Mutating a nanobody against the acetolactate synthase small subunit

The target is the acetolactate synthase small subunit from Permianibacter, or possibly one domain of it: MESVMFLTVRNNEGALERLLRVTRHRGFAVQSLQVQNSRSQDIYDVTLRLTGERATENLSRQLGKLVDVMSVNAVAEPMLLRSAV

The starting nanobody, numbered sequentially rather than by an antibody scheme, is: QVQLQESGGGLVQAGGSLRLSCAASGSISSSYPMGWYRQAPGKQREFVAISFGRTTIYAGSVKGRFTISRDNAKNTVYLQMNSLEPEDTAVYYCNVARRFDQYWGQGTQVTVSA

This is the structural model for those sequences.
Amino acid sequence: MESVMFLTVRNNEGALERLLRVTRHRGFAVQSLQVQNSRSQDIYDVTLRLTGERATENLSRQLGKLVDVMSVNAVAEPMLLRSAV
Amino acid sequence: QVQLQESGGGLVQAGGSLRLSCAASGSISSSYPMGWYRQAPGKQREFVAISFGRTTIYAGSVKGRFTISRDNAKNTVYLQMNSLEPEDTAVYYCNVARRFDQYWGQGTQVTVSA
């Protein structure tokens, strides 16, 4: 199952590393990570693409507990096209 | 507290186009993800598109036909829907996410006739 998370993250030392460590500890594989500076503040706009067998609700809560993380929005794609092979 | 108001829904023939708008009132940062979900009768609400910073993401079923855009000065997100199909018939909901809060509009009906 593939999921996408959108996070706004303060640019504190180690913020991205902590985000990735929690993600891996919860059993999700990171397919991609995009990080862009928001230009208006010392804040990252983070797009995190994941695969795993679990729903992302627990991961979202854990990431939201990080002091660096200002917002978390997860989109599970359970309606992904089941393109027949 | 954020309030969302959708508009632009209606009845359209297959192959046609519609543009949905969602205006957010209240305290909202341009950095918050804003997007669209839809719910057809008898189905669960499903993801359509989201705009987050410079990133846009689409559901596979709408990619290439729908375009999300955002006017941060007006706190408004748009969904341009082209090449509409009967299967796109649904109530379309605007969503904004703030940390642990999610805000939803009341929805706008889109009906695509054959």
């Amino acid at each position: 199952m593939e999921s996408v998370m959108f996070l706004t993250v303060r640019n504190n030392e180690g913020a991205l590393e902590r985000l990735l460590r929690v993600t891996r500890h919860r059993g999700f594989a990171v397919q991609s990570l995009q990080v862009q500076n928001s230009r208006s503040q010392d804040i990252y706009d983070v797009t995190l693409r994941l695969t795993g067998e679990r729903a992302t609700e627990n991961l979202s809560r854990q990431l939201g507990k990080l002091v660096d993380v200002m917002s978390v929005n997860a989109v599970a794609e359970p309606m992904l096209l089941r393109s027949a092979v | 507290q954020v309030q969302l108001q959708e508009s632009g829904g209606g009845l359209v023939q297959a192959g046609g186009s519609l543009r949905l708008s969602c205006a957010a009132s209240g305290s909202i940062s341009s950095s918050y993800p804003m997007g669209w979900y839809r719910q057809a009768p008898g189905k669960q609400r499903e993801f359509v598109a989201i705009s987050f910073g410079r990133t846009t993401i689409y559901a596979g079923s709408v990619k290439g036909r729908f375009t999300i855009s955002r006017d941060n000065a007006k706190n408004t997100v748009y969904l341009q829907m082209n090449s509409l199909e009967p299967e796109d018939t649904a109530v379309y909901y605007c969503n904004v996410a703030r940390r642990f809060d999610q805000y939803w509009g009341q929805g706008t009906q889109v009906t695509v006739s054959a």

Every structure and binding outcome here comes from prediction, and none has been measured.

What happens when the binder's phenylalanine 52 is mutated to glutamine and its alanine 97 to threonine? Phe52, in CDR2, rests against target Phe6, Leu7 and Asp45, while Ala97, in CDR3, meets target Asn73.

Result: The pair is predicted to be neutral, and the starting design remains the current lead. Gln52 keeps only the contact with target Phe6, while Thr97 adds a hydrogen bond to target Asn73. A loss may offset a gain, but neither mutation is tested alone.

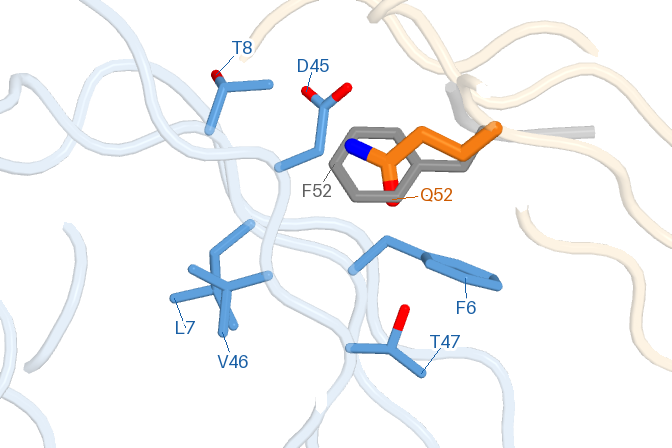
Phenylalanine 52 (gray, old) to glutamine (orange, new), with target residues including Phe6, Leu7 and Asp45 in blue. Here and below, any dashes link polar atoms that lie close in one sampled model; the text goes by what most predictions agree on, which may be fewer bonds.

Does it matter if serine 31 in CDR1 goes to threonine? The serine only grazes target Thr8 and Asp45.

Result: Predicted affinity is about the same, and the mutation is not kept. The variant cannot be placed on the target with confidence, so the threonine's contacts are unknown.

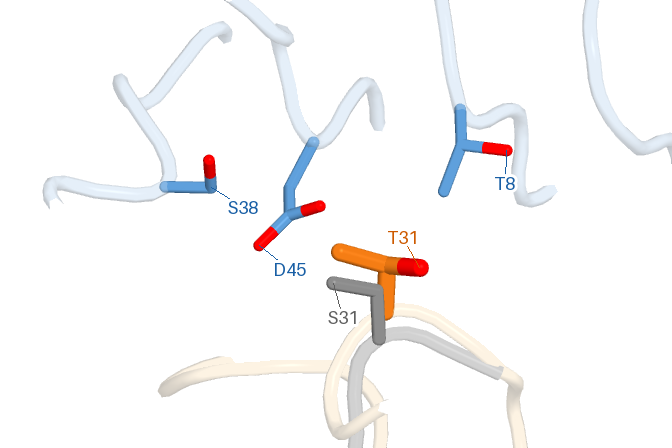
Serine 31 to threonine, overlaid on the earlier pose beside target Thr8, Ser38 and Asp45.

Proline 33, also in CDR1, lies against target Asn73. How does a design fare with proline 33 mutated to glutamate?

Result: It is predicted to bind worse and is set aside. No reliable pose emerges, though a flexible, charged side chain may be a poor substitute for a compact, nonpolar ring.

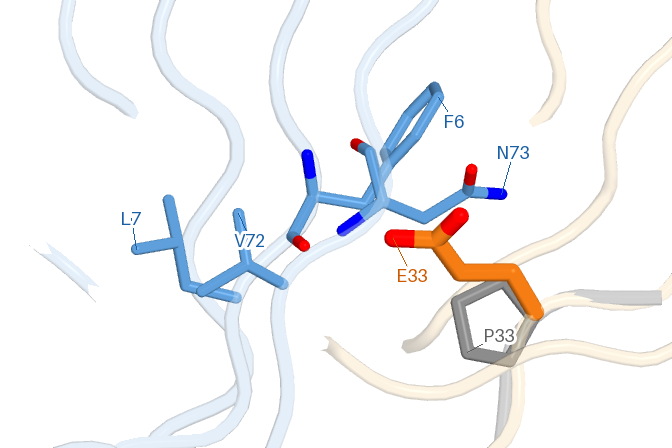
Proline 33 to glutamate, overlaid on the earlier pose near target Phe6 and Asn73.

What follows from mutating the binder's alanine 97 to isoleucine? The alanine's methyl group touches target Asn73.

Result: Predicted affinity increases greatly, and this design becomes the current lead. The binder shifts, and Ile97 lies across target Phe6, Asn73, Ala74 and Val75. Binder Arg99 now forms a backbone-to-backbone hydrogen bond with target Ala74, while binder Phe47 and Phe100 reach target Leu80 and Glu57, respectively. The larger aliphatic side chain probably fills a mostly nonpolar patch on the target's strands that alanine cannot cover.

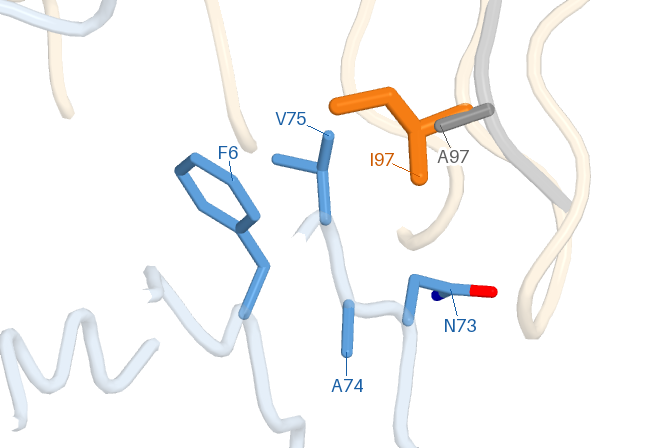
Alanine 97 to isoleucine among target Phe6, Asn73, Ala74 and Val75, with the old binder overlaid on the new pose.

Arginine 54 in CDR2 leans on Ser38 in a target loop. What is the effect of mutating arginine 54 to tyrosine?

Result: The mutation is predicted to be tolerated, with no clear benefit, so arginine stays. Tyr54 touches target Ser38 and Arg39, its backbone hydrogen-bonds to target Asp45, and binder Phe47 picks up target Ala84. Added contacts need not raise predicted affinity.

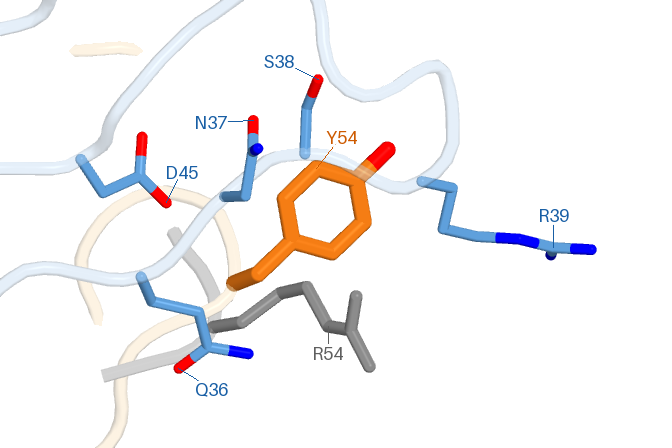
Arginine 54 to tyrosine, beside target Ser38, Arg39 and Asp45.

Arginine 99 in CDR3 uses its backbone to hydrogen-bond with target Asn73 and Ala74. What does mutating arginine 99 to isoleucine do?

Result: Predicted affinity decreases, and the current lead stands. Both hydrogen bonds survive, so the contacts do not explain the loss.

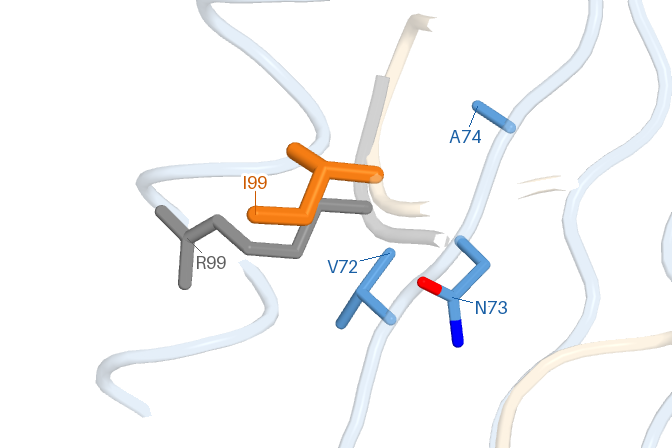
Arginine 99 to isoleucine, alongside target Val72, Asn73 and Ala74.

How does the binder respond when phenylalanine 100 goes to leucine? This CDR3 ring sits against Glu57 and Ser60 on a target helix.

Result: The mutation is predicted to be beneficial and joins Ile97 in the current lead. Leu100 keeps the contact with target Glu57 but not Ser60, and binder Gln102 gains a hydrogen bond to target Glu77. A smaller side chain may sit more easily against this polar stretch of helix.

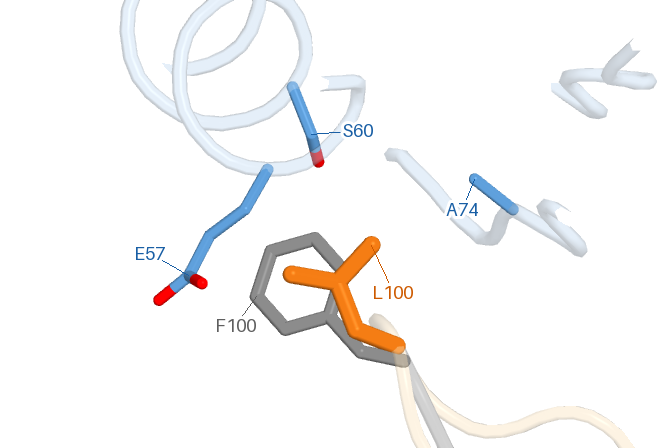
Phenylalanine 100 to leucine, with target Glu57, Ser60 and Ala74.

What comes of two CDR2 mutations together, threonine 55 to glutamine and isoleucine 57 to phenylalanine? Thr55 hardly reaches target Gln34, Gln36 and Thr47, and Ile57 rests on target Ala84.

Result: The design is predicted to bind better, and both mutations enter the current lead. Gln55 lies against target Gln34 and hydrogen-bonds to Thr47 and to the backbones of Gln34 and Asp45. Phe57 covers target Gln34 and Thr47. Hydrogen bonds from binder Tyr58 to target Val85 and from binder Gln102 to target Glu77 are lost. The longer side chains probably compensate by engaging the target's strands, though their separate shares are unknown.

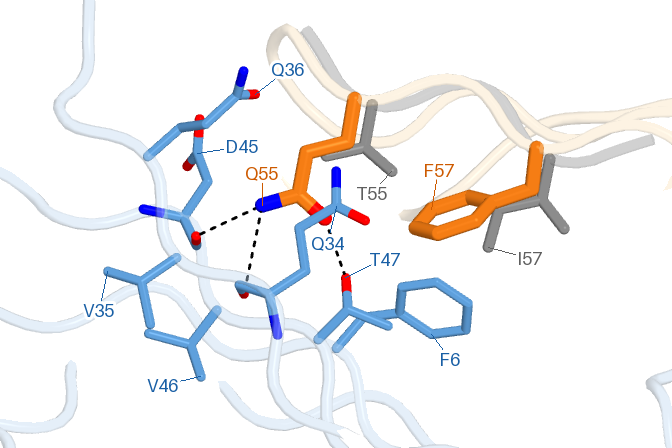
Threonine 55 to glutamine and isoleucine 57 to phenylalanine, near target Gln34, Gln36, Asp45 and Thr47.

What if the binder's phenylalanine 57 returns to isoleucine while glutamine 102 goes to glutamate? Phe57 contacts target Gln34 and Thr47, and Gln102, in CDR3, contacts target Val75.

Result: The combination is predicted to be highly damaging and is dropped. Ile57 only skims the target, while Glu102 still meets target Val75. New contacts elsewhere, such as binder Tyr37 with target Met79, do not make up the difference. The missing ring, the added charge or both could be responsible.

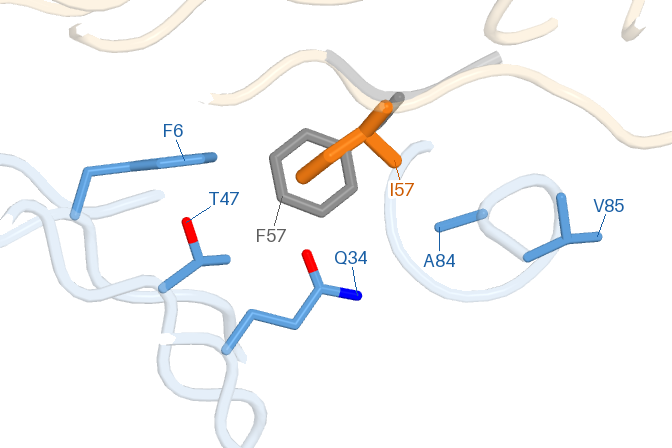
Phenylalanine 57 to isoleucine, with target Phe6, Gln34, Thr47, Ala84 and Val85.

How does phenylalanine 57 to isoleucine fare when paired instead with arginine 54 to glutamate? Binder Phe57 covers target Gln34 and Thr47, and binder Arg54 now touches target Gln36 and hydrogen-bonds to the backbone of Asn37.

Result: This design is predicted to bind worse than the current lead. Glu54 forms a salt bridge with target Arg39 and a backbone hydrogen bond to target Asp45, but Ile57 again makes only glancing contact. Losses in both pairings suggest that the ring matters, without isolating its effect.

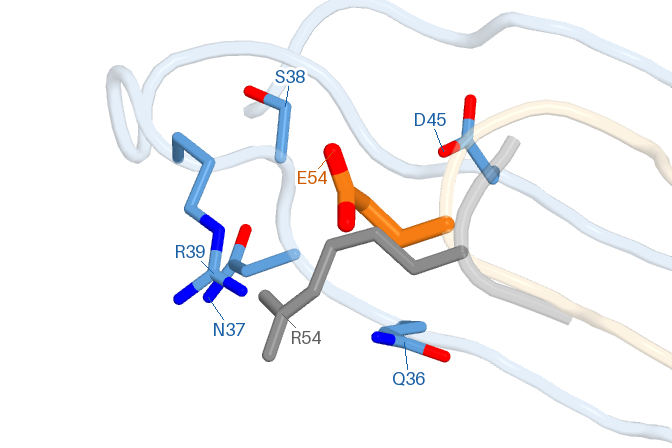
Arginine 54 to glutamate, near target Gln36, Asn37, Arg39 and Asp45.

Binder Phe52 now spans target Phe6, Leu7, Thr8 and Asp45, while Phe57 lies on target Gln34 and Thr47. What is the outcome of mutating phenylalanine 52 to aspartate and phenylalanine 57 to leucine?

Result: Predicted affinity decreases sharply, and neither mutation is kept. The pose is too uncertain to assign contacts. Removing both rings probably costs packing, and Asp52 might also repel target Asp45.

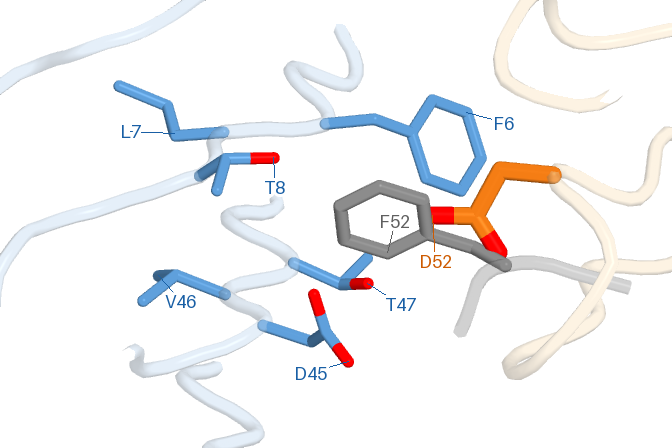
Phenylalanine 52 to aspartate, with target Phe6, Leu7, Thr8 and Asp45.

What about phenylalanine 52 to tyrosine alone? This adds a hydroxyl to the binder ring that touches target Phe6, Leu7, Thr8 and Asp45.

Result: The mutation is predicted to be deleterious, so phenylalanine stays. Tyr52 retains most of the packing and hydrogen-bonds to target Thr8 and to the backbones of Leu7 and Thr8. Those bonds may not repay the cost of taking the hydroxyl out of water and fitting it into a snug site.

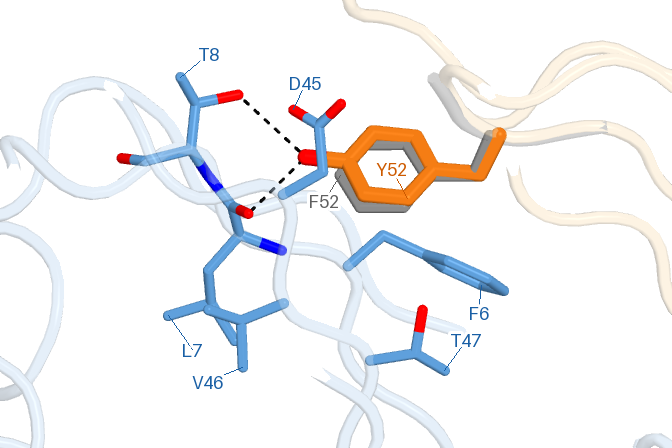
Phenylalanine 52 to tyrosine, beside target Phe6, Leu7, Thr8 and Asp45.

Binder Ile97 sits among target Phe6, Asn73, Ala74 and Val75. What happens on mutating isoleucine 97 to arginine?

Result: The design is predicted to bind far worse and is discarded. It has no dependable pose, but a long, charged side chain seems ill suited to this largely nonpolar patch.

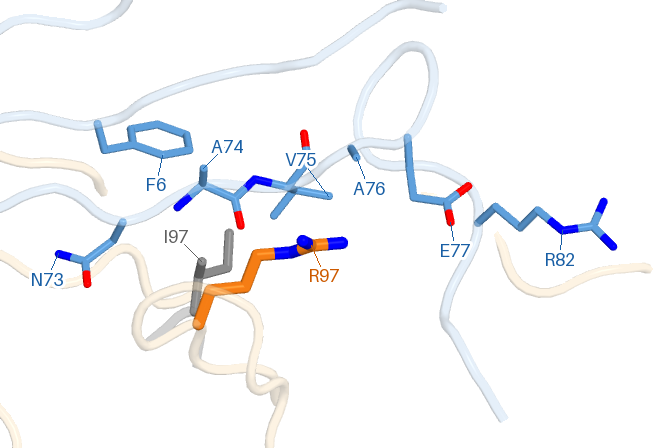
Isoleucine 97 to arginine, overlaid on the earlier pose near target Phe6, Asn73, Ala74 and Val75.

What does mutating the binder's proline 33 to leucine do? In the current lead, the proline touches both Phe6 and Asn73 of the target.

Result: Predicted affinity decreases steeply, and proline is retained. Leu33 meets the same residues, but binder Tyr32 loses target Asn73, and binder Gln55 and Phe57 no longer rest on target Gln34, with Phe57 now touching target Phe6. The extra bulk may push neighboring contacts out of place.

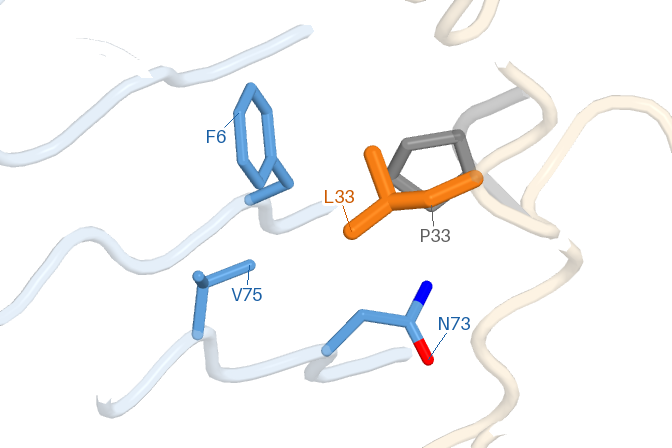
Proline 33 to leucine, with target Phe6, Asn73 and Val75.

How does a design fare with phenylalanine 52 mutated to leucine? The binder's ring lies over target Phe6, Leu7, Thr8 and Asp45.

Result: The mutation is predicted to be strongly deleterious and is not adopted. No trustworthy pose is found. Nonpolar character alone seems insufficient, and the current lead may depend on a broad, flat ring here. Glutamine's earlier neutral outcome comes with Thr97 and before the binder shifts, so this need may depend on the pose.

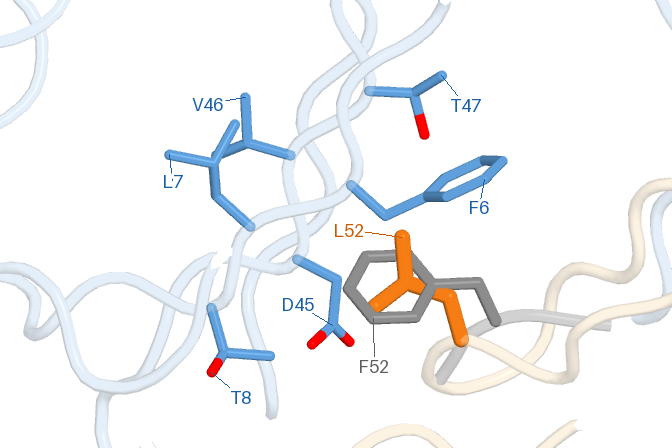
Phenylalanine 52 to leucine, near target Phe6, Leu7, Thr8 and Asp45.

What follows if two binder positions revert, phenylalanine 57 to isoleucine and isoleucine 97 to alanine? Phe57 touches target Gln34 and Thr47, and Ile97 touches target Phe6, Asn73, Ala74 and Val75.

Result: Much worse binding is predicted, and the current lead holds. The pose shifts, leaving Ile57 on target Phe6 and Ala97 on target Asn73 alone. Some contacts form elsewhere, but binder Tyr32 loses target Asn73 and binder Phe52 loses target Thr8. This agrees with the earlier gain from Ile97, although both reversions may contribute.

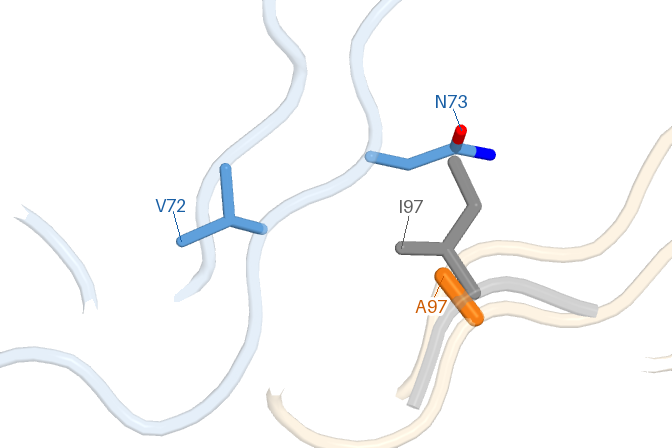
Isoleucine 97 to alanine beside target Val72 and Asn73, with the old binder overlaid on the new pose.

Arginine 98 in CDR3 just brushes target Asn73. What is the effect of mutating arginine 98 to asparagine?

Result: The mutation is predicted to be damaging, so arginine remains. Asn98 touches target Asn73 just as lightly, and binder Phe47 gains target Ser83. These contacts offer no explanation for the decline.

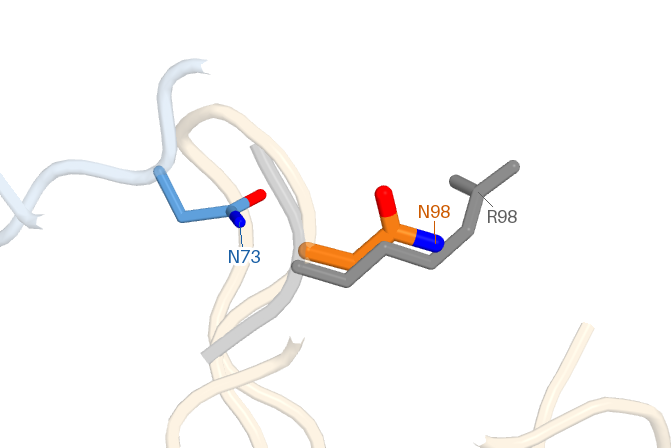
Arginine 98 to asparagine, next to target Asn73.

What comes of mutating the binder's proline 33 to phenylalanine and isoleucine 97 to tyrosine? Both old residues contact target Phe6 and Asn73, and Ile97 also reaches Ala74 and Val75.

Result: The pair is predicted to be severely damaging and is rejected. The binder takes a different pose, with Phe33 on target Phe6 and Asn73 and Tyr97 on target Ser71 and Asn73. The rings may be too bulky for the previous arrangement, but neither can be blamed alone.

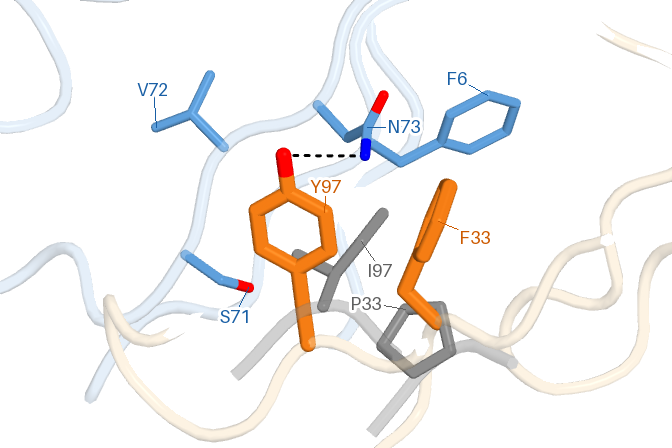
Isoleucine 97 to tyrosine and proline 33 to phenylalanine near target Phe6, Ser71 and Asn73, with the old binder overlaid on the new pose.

What if the binder's proline 33, lying against target Phe6 and Asn73, goes to alanine?

Result: The design is predicted to bind worse, leaving the current lead unchanged. Ala33 keeps target Phe6, but both it and binder Tyr32 lose target Asn73. Since smaller, larger and charged replacements all fall short, proline probably supplies a particular fit, a restraint on the loop, or both.

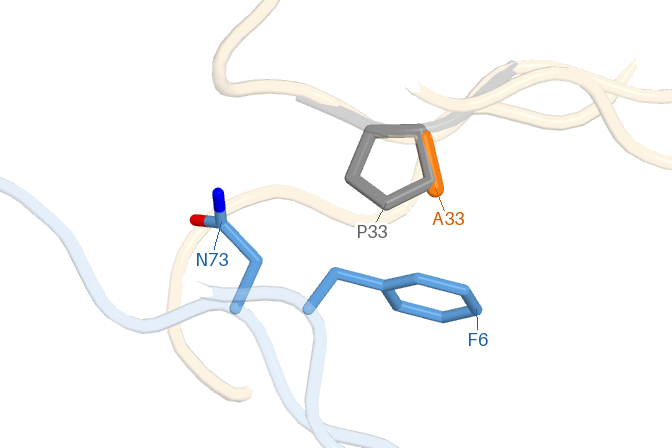
Proline 33 to alanine, with target Phe6 and Asn73.

The best design overall carries threonine 55 to glutamine, isoleucine 57 to phenylalanine, alanine 97 to isoleucine and phenylalanine 100 to leucine. It is predicted to bind far better than the starting nanobody, and its interface is modelled with confidence.

Its sequence is: QVQLQESGGGLVQAGGSLRLSCAASGSISSSYPMGWYRQAPGKQREFVAISFGRQTFYAGSVKGRFTISRDNAKNTVYLQMNSLEPEDTAVYYCNVIRRLDQYWGQGTQVTVSA

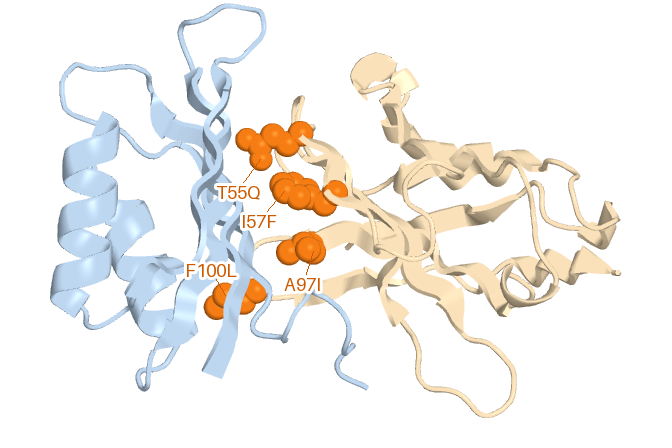
The final complex, with the target pale blue, the binder pale orange and the side chains that differ from the start as orange spheres.

Against this target, the predictions favor closely fitted nonpolar side chains around target Phe6 and Asn73. On the binder, that means isoleucine at 97, the clearest single gain, with proline at 33 and phenylalanine at 52. They also favor Gln55 and Phe57 as a pair, bringing hydrogen bonds and a ring to target Gln34 and Thr47, and leucine over phenylalanine at 100, beside the target's helix. Binder Ile50 adds to the cover of target Phe6, and framework Tyr37 and Phe47 meet target Leu80 and Leu81, though these positions are untested.

The predictions argue against glutamate, alanine or added bulk at binder position 33, arginine at 97, tyrosine or leucine at 52, and combinations that remove the ring at 57. They prefer Arg98 and Arg99 to the replacements tried, for reasons the contacts do not reveal. An extra hydrogen bond or salt bridge is no guarantee of higher predicted affinity, especially when it comes at the expense of close packing.